# Substitutions in an antibody Fv against an ArsR family regulator

The target was an ArsR family transcriptional regulator from Sphingomonadales.

Target sequence: MASSAKTIRAKVLAVVASSGEAGVIGDDVANALDLHVTQVRSRLSELVAGKKVADSKKRRKGASGRSGCVWVLPEFAPADNDNDTQDGAA

Starting heavy (HC) and light (LC) chains, each numbered sequentially: VH: QVQLVQSGAEVVKPGASVKVSCKASGYTIDLYSMHWVRQAPGQGLEWIGSIAPLVDVTNYAQKFQGRATLTVDTSISTAYMELSRLRSDDTAVYYCTRRVKKKRGYSLVWGKGTTVTVSS VL: DIVMTQTPLSLSVTPGQPASISCKSSQSSLSSFGSNIFSWYLQKPGQSPQSLIYKGSIRASGVPDRFSGSGSGTDFTLKISRVEAEDVGVYYCGQLFAQIITFGSGTKVEIK

A model of the two together, with the target as the first chain:
Amino acid sequence: MASSAKTIRAKVLAVVASSGEAGVIGDDVANALDLHVTQVRSRLSELVAGKKVADSKKRRKGASGRSGCVWVLPEFAPADNDNDTQDGAA
Amino acid sequence: QVQLVQSGAEVVKPGASVKVSCKASGYTIDLYSMHWVRQAPGQGLEWIGSIAPLVDVTNYAQKFQGRATLTVDTSISTAYMELSRLRSDDTAVYYCTRRVKKKRGYSLVWGKGTTVTVSS
Amino acid sequence: DIVMTQTPLSLSVTPGQPASISCKSSQSSLSSFGSNIFSWYLQKPGQSPQSLIYKGSIRASGVPDRFSGSGSGTDFTLKISRVEAEDVGVYYCGQLFAQIITFGSGTKVEIK
């Protein structure tokens, strides 16, 4: 296998991006990329540290029955307050 | 508050290209996808594509693949939509729109639109 | 491609009467990771579209409670319990998944 951590990180990010607001757990990413989940978890940790992936604050059980964090792009993470909502009538 | 300010109306000839700008203010531009939607006279809304600046991901509706190009200049908080090989049925109002986060989801904020008229 | 089918295409309503608009999606999900997010938009005459309902049932800021959204899977409904003159315009359903939006054909609502 010639894939580097940098290459795998890019593929993981693409899967998270394609999931939109629904998001993905680590098992989903591992299955989609045909990778071992431990490789995926390491890349997700790096992406979270780099602020390219965020915790949706939701949890979901995977096919294995284990509950995992649902990961999303930051734009789909819940807002800390409602000031992002200034689309109303003033 | 979030505002999207679009460039002014354009009249162009068939076969030419047009580049519409959308400047975002009042919010963190880097974190949000920008969508482009058009509306021909008397017609419904038609999604053109989107660009996510944070991850440099661009999506196009199949109809526009190969003709539309979406870019962002984050240094001036401005998104661009370029449409090439224009024909008369490309005459429309072109909108930029982007997500605004809510506690329980999101909504969209819309630009006022840029009228592009393709005339011989 | 995803197709969003709205019915009816136009609706002429006596003021104070209810109205109902249906939207059906050809697919419930664009990927194996999750379901699509349904939204409703209103475009009043001469204006840009504006959000009305998001996530299927949540009213956008400033939207009166006479508007309600419901449904699941591929079938969604917008109801106006008592149509008022200010409700005239074109109503669009939209489906957002990831970074793709698909719009319905629109339903024109007018007062008779």

All structures and binding outcomes described here were computed predictions, not measurements.

## The CDR3 loops

Variant 1 combined HC p.Val100Thr and HC p.Lys103Arg, and scored about level with the starting design, which remained the incumbent. HC Val100 had rested against target Asp84, whereas threonine only grazed target Asp87. HC Lys103 had lain along target Asn81 and Asp82, but arginine found no lasting partner. Those original contacts seemed to contribute little in this setting.

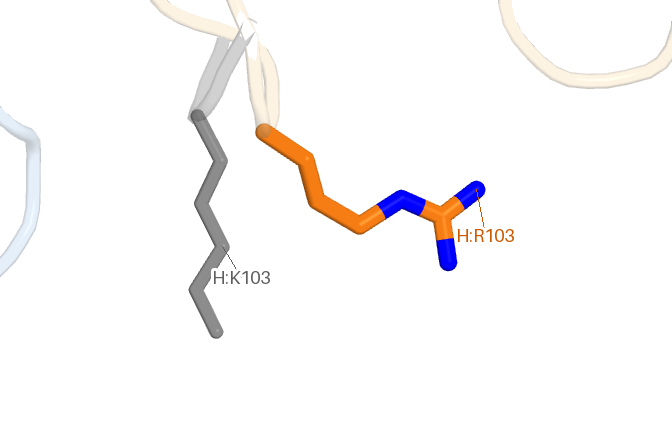
HC p.Lys103Arg with the old binder laid onto the new pose, old side chain gray and new orange; target residues, blue in other close-ups, are too distant to be drawn. Dashes in these pictures mark polar contacts in a single prediction; the text goes by what most predictions agree on, which may be fewer bonds.

Variant 2, LC p.Gln99Tyr, was predicted to stabilize the complex greatly and became the incumbent. The CDR-L3 glutamine had only brushed target Leu73 and Glu75. Tyrosine hydrogen-bonded to the backbone of target Ala17 and packed against both that residue and target Phe76. Its ring probably suited these nonpolar helical residues while also placing a hydroxyl within reach of the backbone.

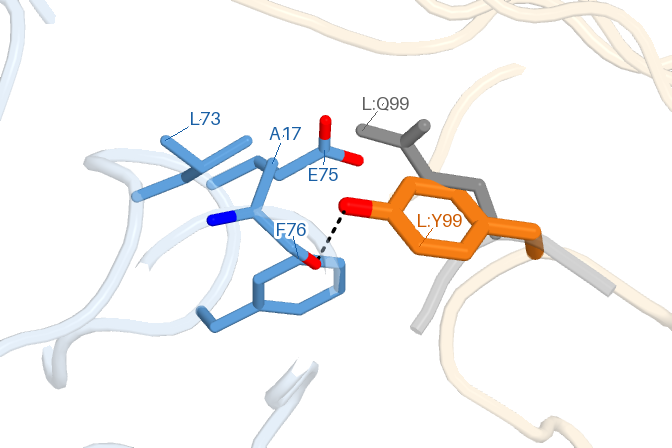
LC p.Gln99Tyr with target Ala17, Leu73, Glu75 and Phe76.

Variant 3 paired HC p.Lys102Leu with LC p.Ala98Pro and scored below the incumbent. HC Lys102 had hydrogen-bonded to the backbone of target Ala79 and Asp82; leucine kept only a faint contact with Ala79. LC residue 98 moved from target Phe76 to Gly20, and the binder shifted. Leucine was plausibly a poor match for this acidic loop, although the proline could also have been responsible.

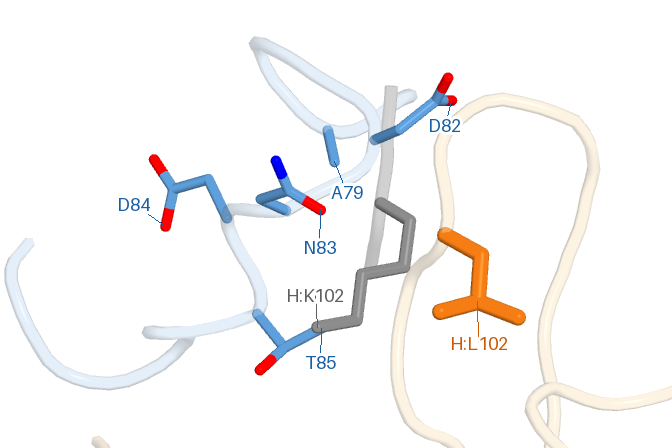
HC p.Lys102Leu with target Ala79 and Asp82 through Thr85.

Variant 4 brought together HC p.Arg99Pro, HC p.Lys102Thr and LC p.Ala98Gly, and was predicted to be very harmful. In the incumbent, HC Arg99 and LC Ala98 both leaned on target Phe76, while HC Lys102 held the acidic loop. The variant could not be placed reliably on the target, so its contacts could not be interpreted.

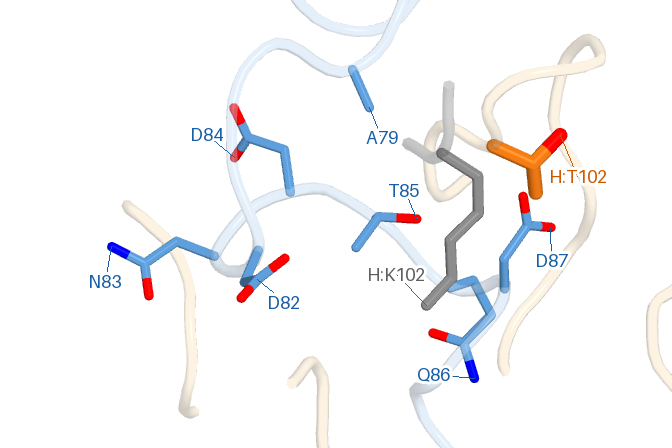
HC p.Lys102Thr with target Ala79 and Asp82 through Asp87.

Variant 5 carried HC p.Arg99Pro alone and scored far below the incumbent. Again no dependable binding arrangement emerged, so this substitution was sufficient for a large loss. Proline removed the long, positive side chain that had met target Phe76, and may also have constrained the CDR-H3 backbone.

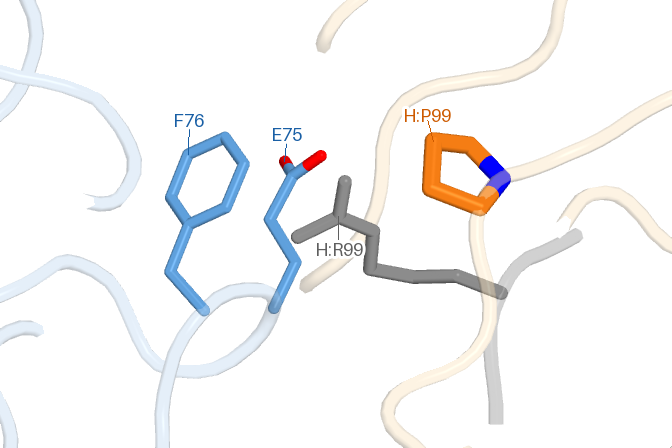
HC p.Arg99Pro with target Glu75 and Phe76.

Variant 6, HC p.Arg99Tyr with LC p.Tyr54Phe, was predicted to destabilize the complex severely. The binder's placement was uncertain here too. LC Tyr54, in the framework, had only skimmed target Asp82, making the loss of HC Arg99 beside target Phe76 the likelier cause, though the substitutions were not separated.

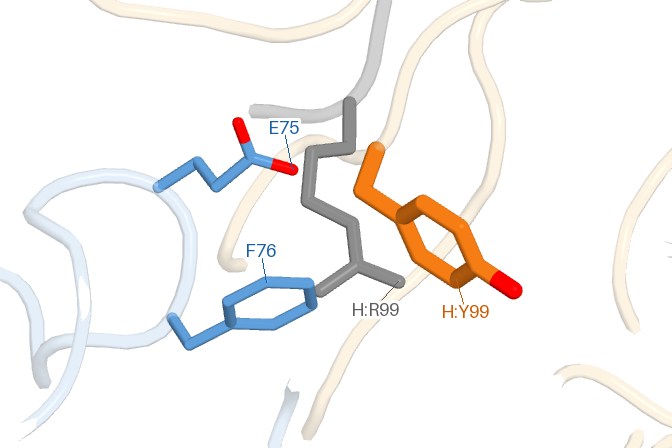
HC p.Arg99Tyr with target Glu75 and Phe76.

## CDR-L1 and the target's acidic tail

Variant 7 introduced HC p.Tyr27Phe, HC p.Val100Ile and LC p.Phe33Ser, which together were predicted to be harmful. HC residue 27 stayed marginal, near target Asp87. HC residue 100 exchanged packing against target Gln86 for a glancing contact with Thr85, and LC residue 33 lost its light touch on target Ser19 and Ala22. HC Lys102 also lost its hydrogen bond to target Asp82, suggesting a looser hold on the tail that could not be assigned to one substitution.

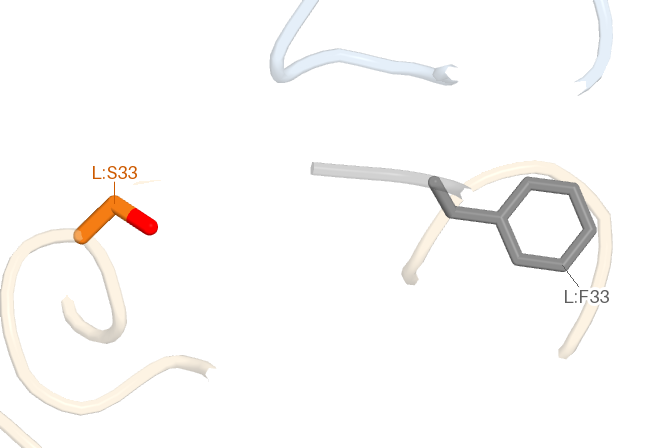
LC p.Phe33Ser with the old binder laid onto the new pose and no target residue near enough to be drawn.

Variant 8, HC p.Val100Arg with LC p.Ser31Asp, scored above the incumbent and replaced it. Where valine had met target Gln86, HC Arg100 lay against target Asp84 and Asp87 and formed a salt bridge with the latter. HC Arg98 also gained a bridge to Asp87, while HC Lys101 lost its own. LC Asp31 only approached target Glu21 and Lys58, where serine had made no steady contact. Extra positive charge facing the acidic tail was the likelier explanation, but neither substitution was tested alone, and both were carried forward.

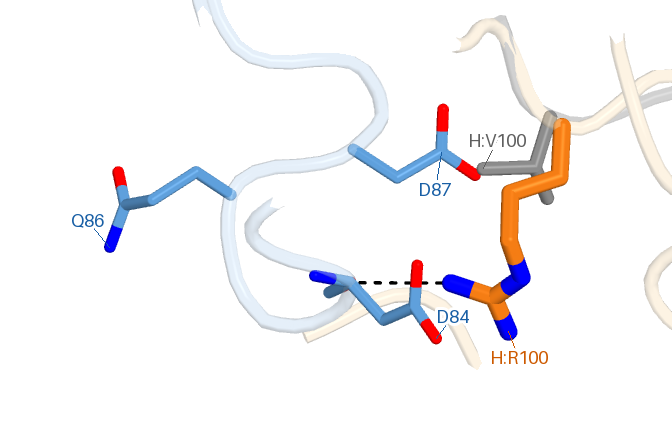
HC p.Val100Arg with target Asp84, Gln86 and Asp87.

Variant 9, HC p.Lys102Asn, was predicted to destabilize the complex strongly. In this incumbent, the lysine had a main-chain hydrogen bond with target Ala79, packing against Asp82 and a salt bridge to Asp84. Asparagine offered only a hydrogen bond to the Asp82 backbone. Polarity alone was apparently insufficient, and the position seemed to need lysine's reach and charge.

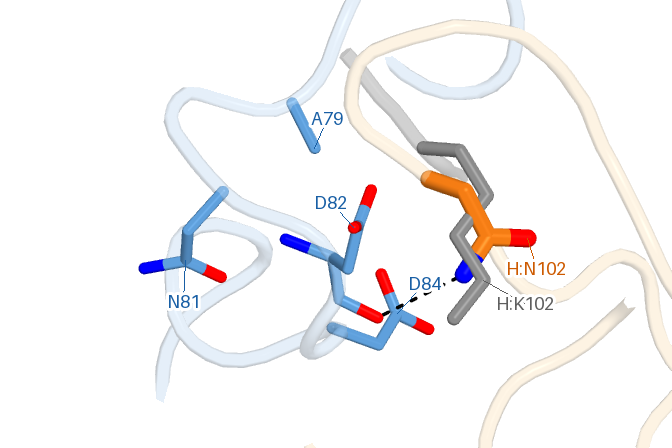
HC p.Lys102Asn with target Ala79, Asn81, Asp82 and Asp84.

## Around target Ala17, Glu75 and Phe76

Variant 10 combined LC p.Ala98Leu and LC p.Tyr99Ile, and scored far below the incumbent. LC Ala98's backbone hydrogen bond to target Glu21 gave way to weak leucine contacts with target Ala17 and Phe76. Isoleucine kept neither the tyrosine's hydrogen bond to Ala17 nor its packing against Phe76. The binder shifted and lost HC contacts with the tail, suggesting that CDR-L3 helped position the whole Fv.

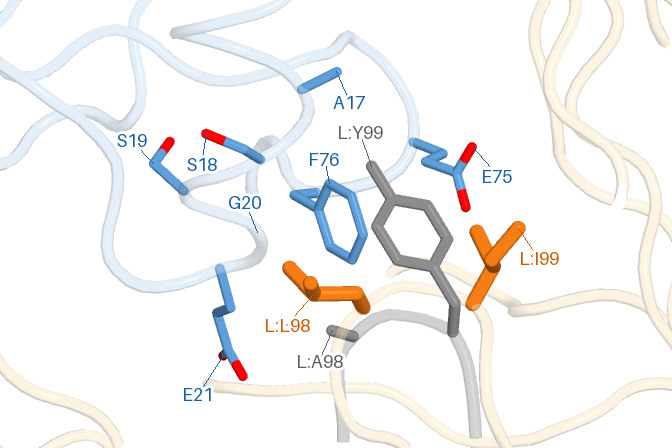
LC p.Ala98Leu and LC p.Tyr99Ile with target Ala17 through Glu21, Glu75 and Phe76.

Variant 11, LC p.Tyr99Trp, was predicted to be harmful. Tryptophan sat against target Ala17 and Leu73, but lacked the hydrogen bond to the Ala17 backbone and the contact with Phe76. Tyrosine's advantage therefore appeared to come from its particular shape and hydroxyl, which a larger ring did not reproduce.

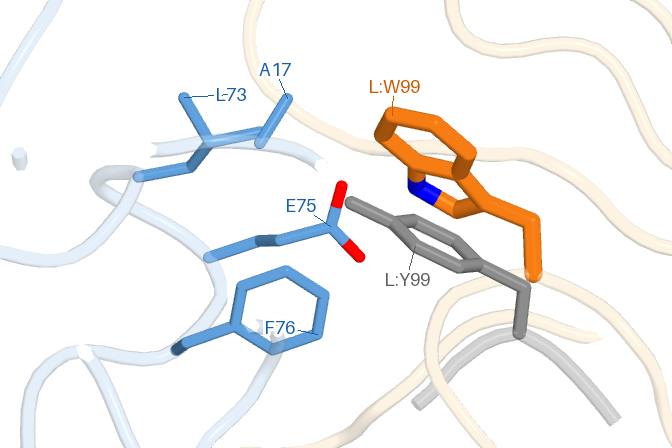
LC p.Tyr99Trp with target Ala17, Leu73, Glu75 and Phe76.

With HC p.Lys101Phe and LC p.Phe33Tyr, variant 12 was predicted to destabilize the complex greatly. HC Lys101 had hydrogen-bonded to the backbone of target Pro74 and touched Glu75 and Ala79. Phenylalanine, whose side chain cannot donate such a bond, settled among target Glu21, Glu75 and Phe76. LC residue 33 left target Lys58, Arg60 and Val70 and hydrogen-bonded to Ser18. The binder shifted, and new salt bridges to target Glu21 and Glu75 evidently did not compensate for the losses, which extended to the tail.

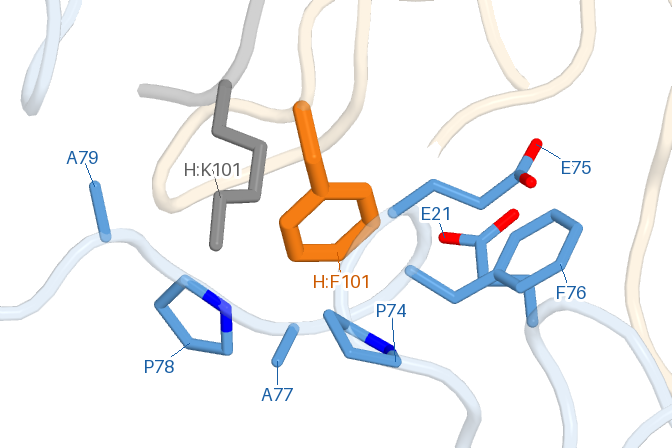
HC p.Lys101Phe with target Glu21 and Pro74 through Ala79.

Variant 13 carried HC p.Arg99Pro, LC p.Phe97Val and LC p.Tyr99Phe, and scored far below the incumbent. HC Arg99's salt bridge to target Glu21 and packing against Phe76 were reduced to a slight proline contact with Glu75. LC Val97 lost a marginal contact with target Glu21. LC Phe99 met target Leu73 and Phe76 but had no hydroxyl for Ala17. Since the proline had been very harmful alone, the cost of the LC substitutions remained unclear.

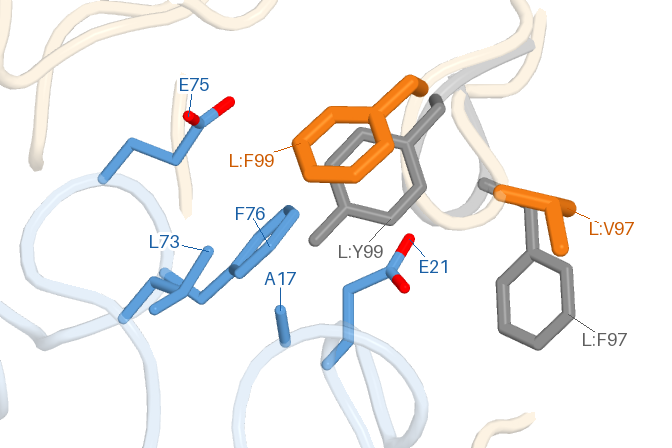
LC p.Tyr99Phe and LC p.Phe97Val with target Ala17, Glu21, Leu73, Glu75 and Phe76.

## The tail and the loop around target Glu21

Variant 14 comprised HC p.Arg100Tyr, LC p.Asp31Gly and LC p.Ser61Gln, and was predicted to be very harmful. HC Tyr100 hydrogen-bonded to target Asn83 and Asp84, but the salt bridges from HC Arg100 and HC Arg98 to target Asp87 disappeared. Both LC positions made at most faint contacts before and after. The result was consistent with charge pairing mattering more here than added hydrogen bonds, without isolating that effect.

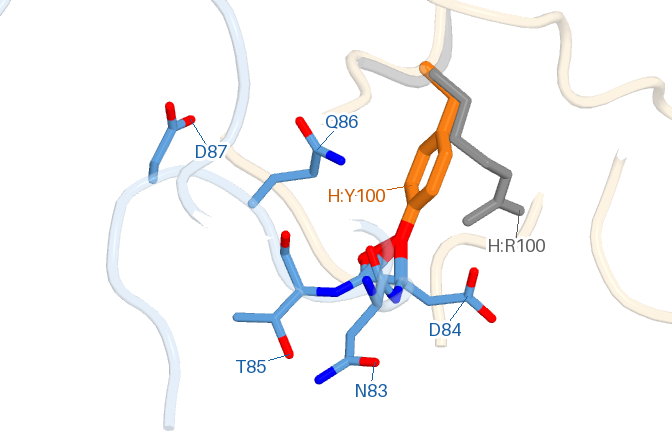
HC p.Arg100Tyr with target Asn83 through Asp87.

Variant 15, HC p.Lys102Thr with LC p.Ala98Gly, scored far below the incumbent. Threonine retained the main-chain bond with target Ala79 but lost the Asp82 packing and Asp84 salt bridge. Glycine lost the backbone hydrogen bond to target Glu21, and the binder moved. This pair was thus costly even without the proline of variant 4, plausibly in part because HC residue 102 again lacked a charge.

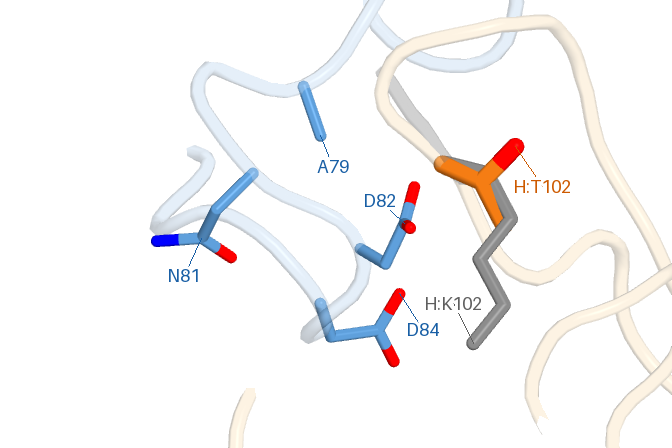
HC p.Lys102Thr with target Ala79, Asn81, Asp82 and Asp84.

Variant 16 combined HC p.Ala52Leu, LC p.Phe33Asn and LC p.Ile37Tyr; it was predicted to stabilize the complex and became the incumbent. LC Phe33 had rested against target Ala22, Lys58, Arg60 and Val70, whereas asparagine hydrogen-bonded to the Ala22 backbone and to Arg60. From positions previously without steady contacts, LC Tyr37 packed against target Glu21 and HC Leu52 just reached target Leu73 and Glu75. HC Arg99 gained a salt bridge to target Glu75, and HC Tyr106 a hydrogen bond to target Glu21. A better polar fit around the Glu21 loop may have explained the gain, but no single substitution could be credited.

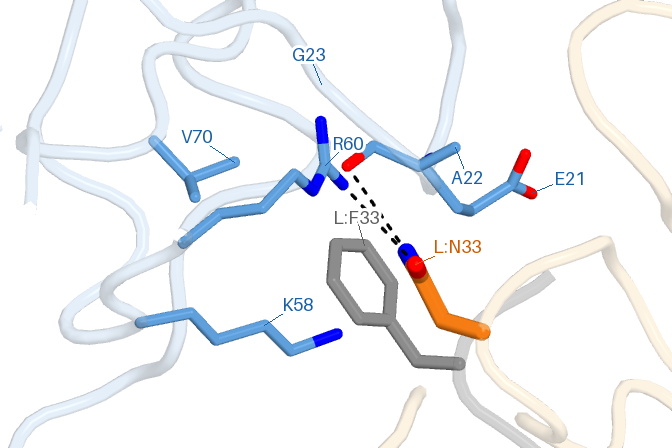
LC p.Phe33Asn with target Glu21, Ala22, Gly23, Lys58, Arg60 and Val70.

## The whole interface

Variant 16 was the best design overall and scored far above the start. It carried HC p.Ala52Leu, HC p.Val100Arg, LC p.Ser31Asp, LC p.Phe33Asn, LC p.Ile37Tyr and LC p.Gln99Tyr.

Final sequences: VH: QVQLVQSGAEVVKPGASVKVSCKASGYTIDLYSMHWVRQAPGQGLEWIGSILPLVDVTNYAQKFQGRATLTVDTSISTAYMELSRLRSDDTAVYYCTRRRKKKRGYSLVWGKGTTVTVSS VL: DIVMTQTPLSLSVTPGQPASISCKSSQSSLDSNGSNYFSWYLQKPGQSPQSLIYKGSIRASGVPDRFSGSGSGTDFTLKISRVEAEDVGVYYCGQLFAYIITFGSGTKVEIK

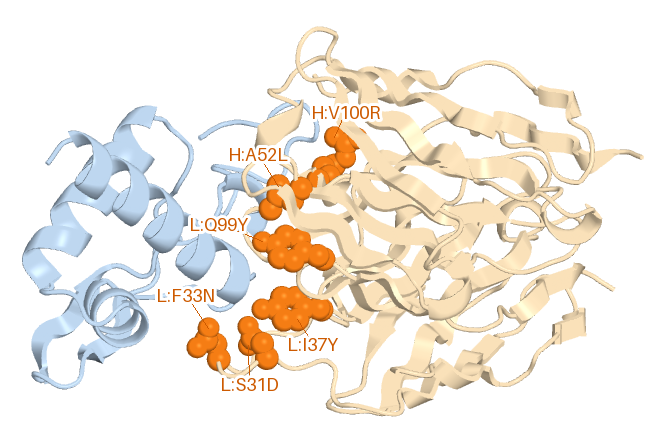
The final complex, with the target pale blue, the binder pale orange and side chains that differ from the start as orange spheres.

The predictions favored a tyrosine at LC position 99, able to pack against target Phe76 while hydrogen-bonding to the Ala17 backbone. They also favored long, positive side chains across CDR-H3: HC Arg99 at target Glu21, Glu75 and Phe76, HC Lys102 at target Asp82 and Asp84 and, on evidence from combined substitutions, HC Arg100 at the tail and HC Lys101 at target Pro74. Around the target's Glu21 loop, a hydrogen-bonding LC Asn33 and an aromatic LC Tyr37 were favored as a set with HC Leu52.

The predictions disfavored replacing the positive residues at HC positions 99 to 102 with neutral ones, or exchanging LC Tyr99 for other hydrophobic side chains. Every change to LC Ala98 also scored lower, though none was tested alone. New contacts generally failed to pay off when the binder lost part of its hold on the acidic tail.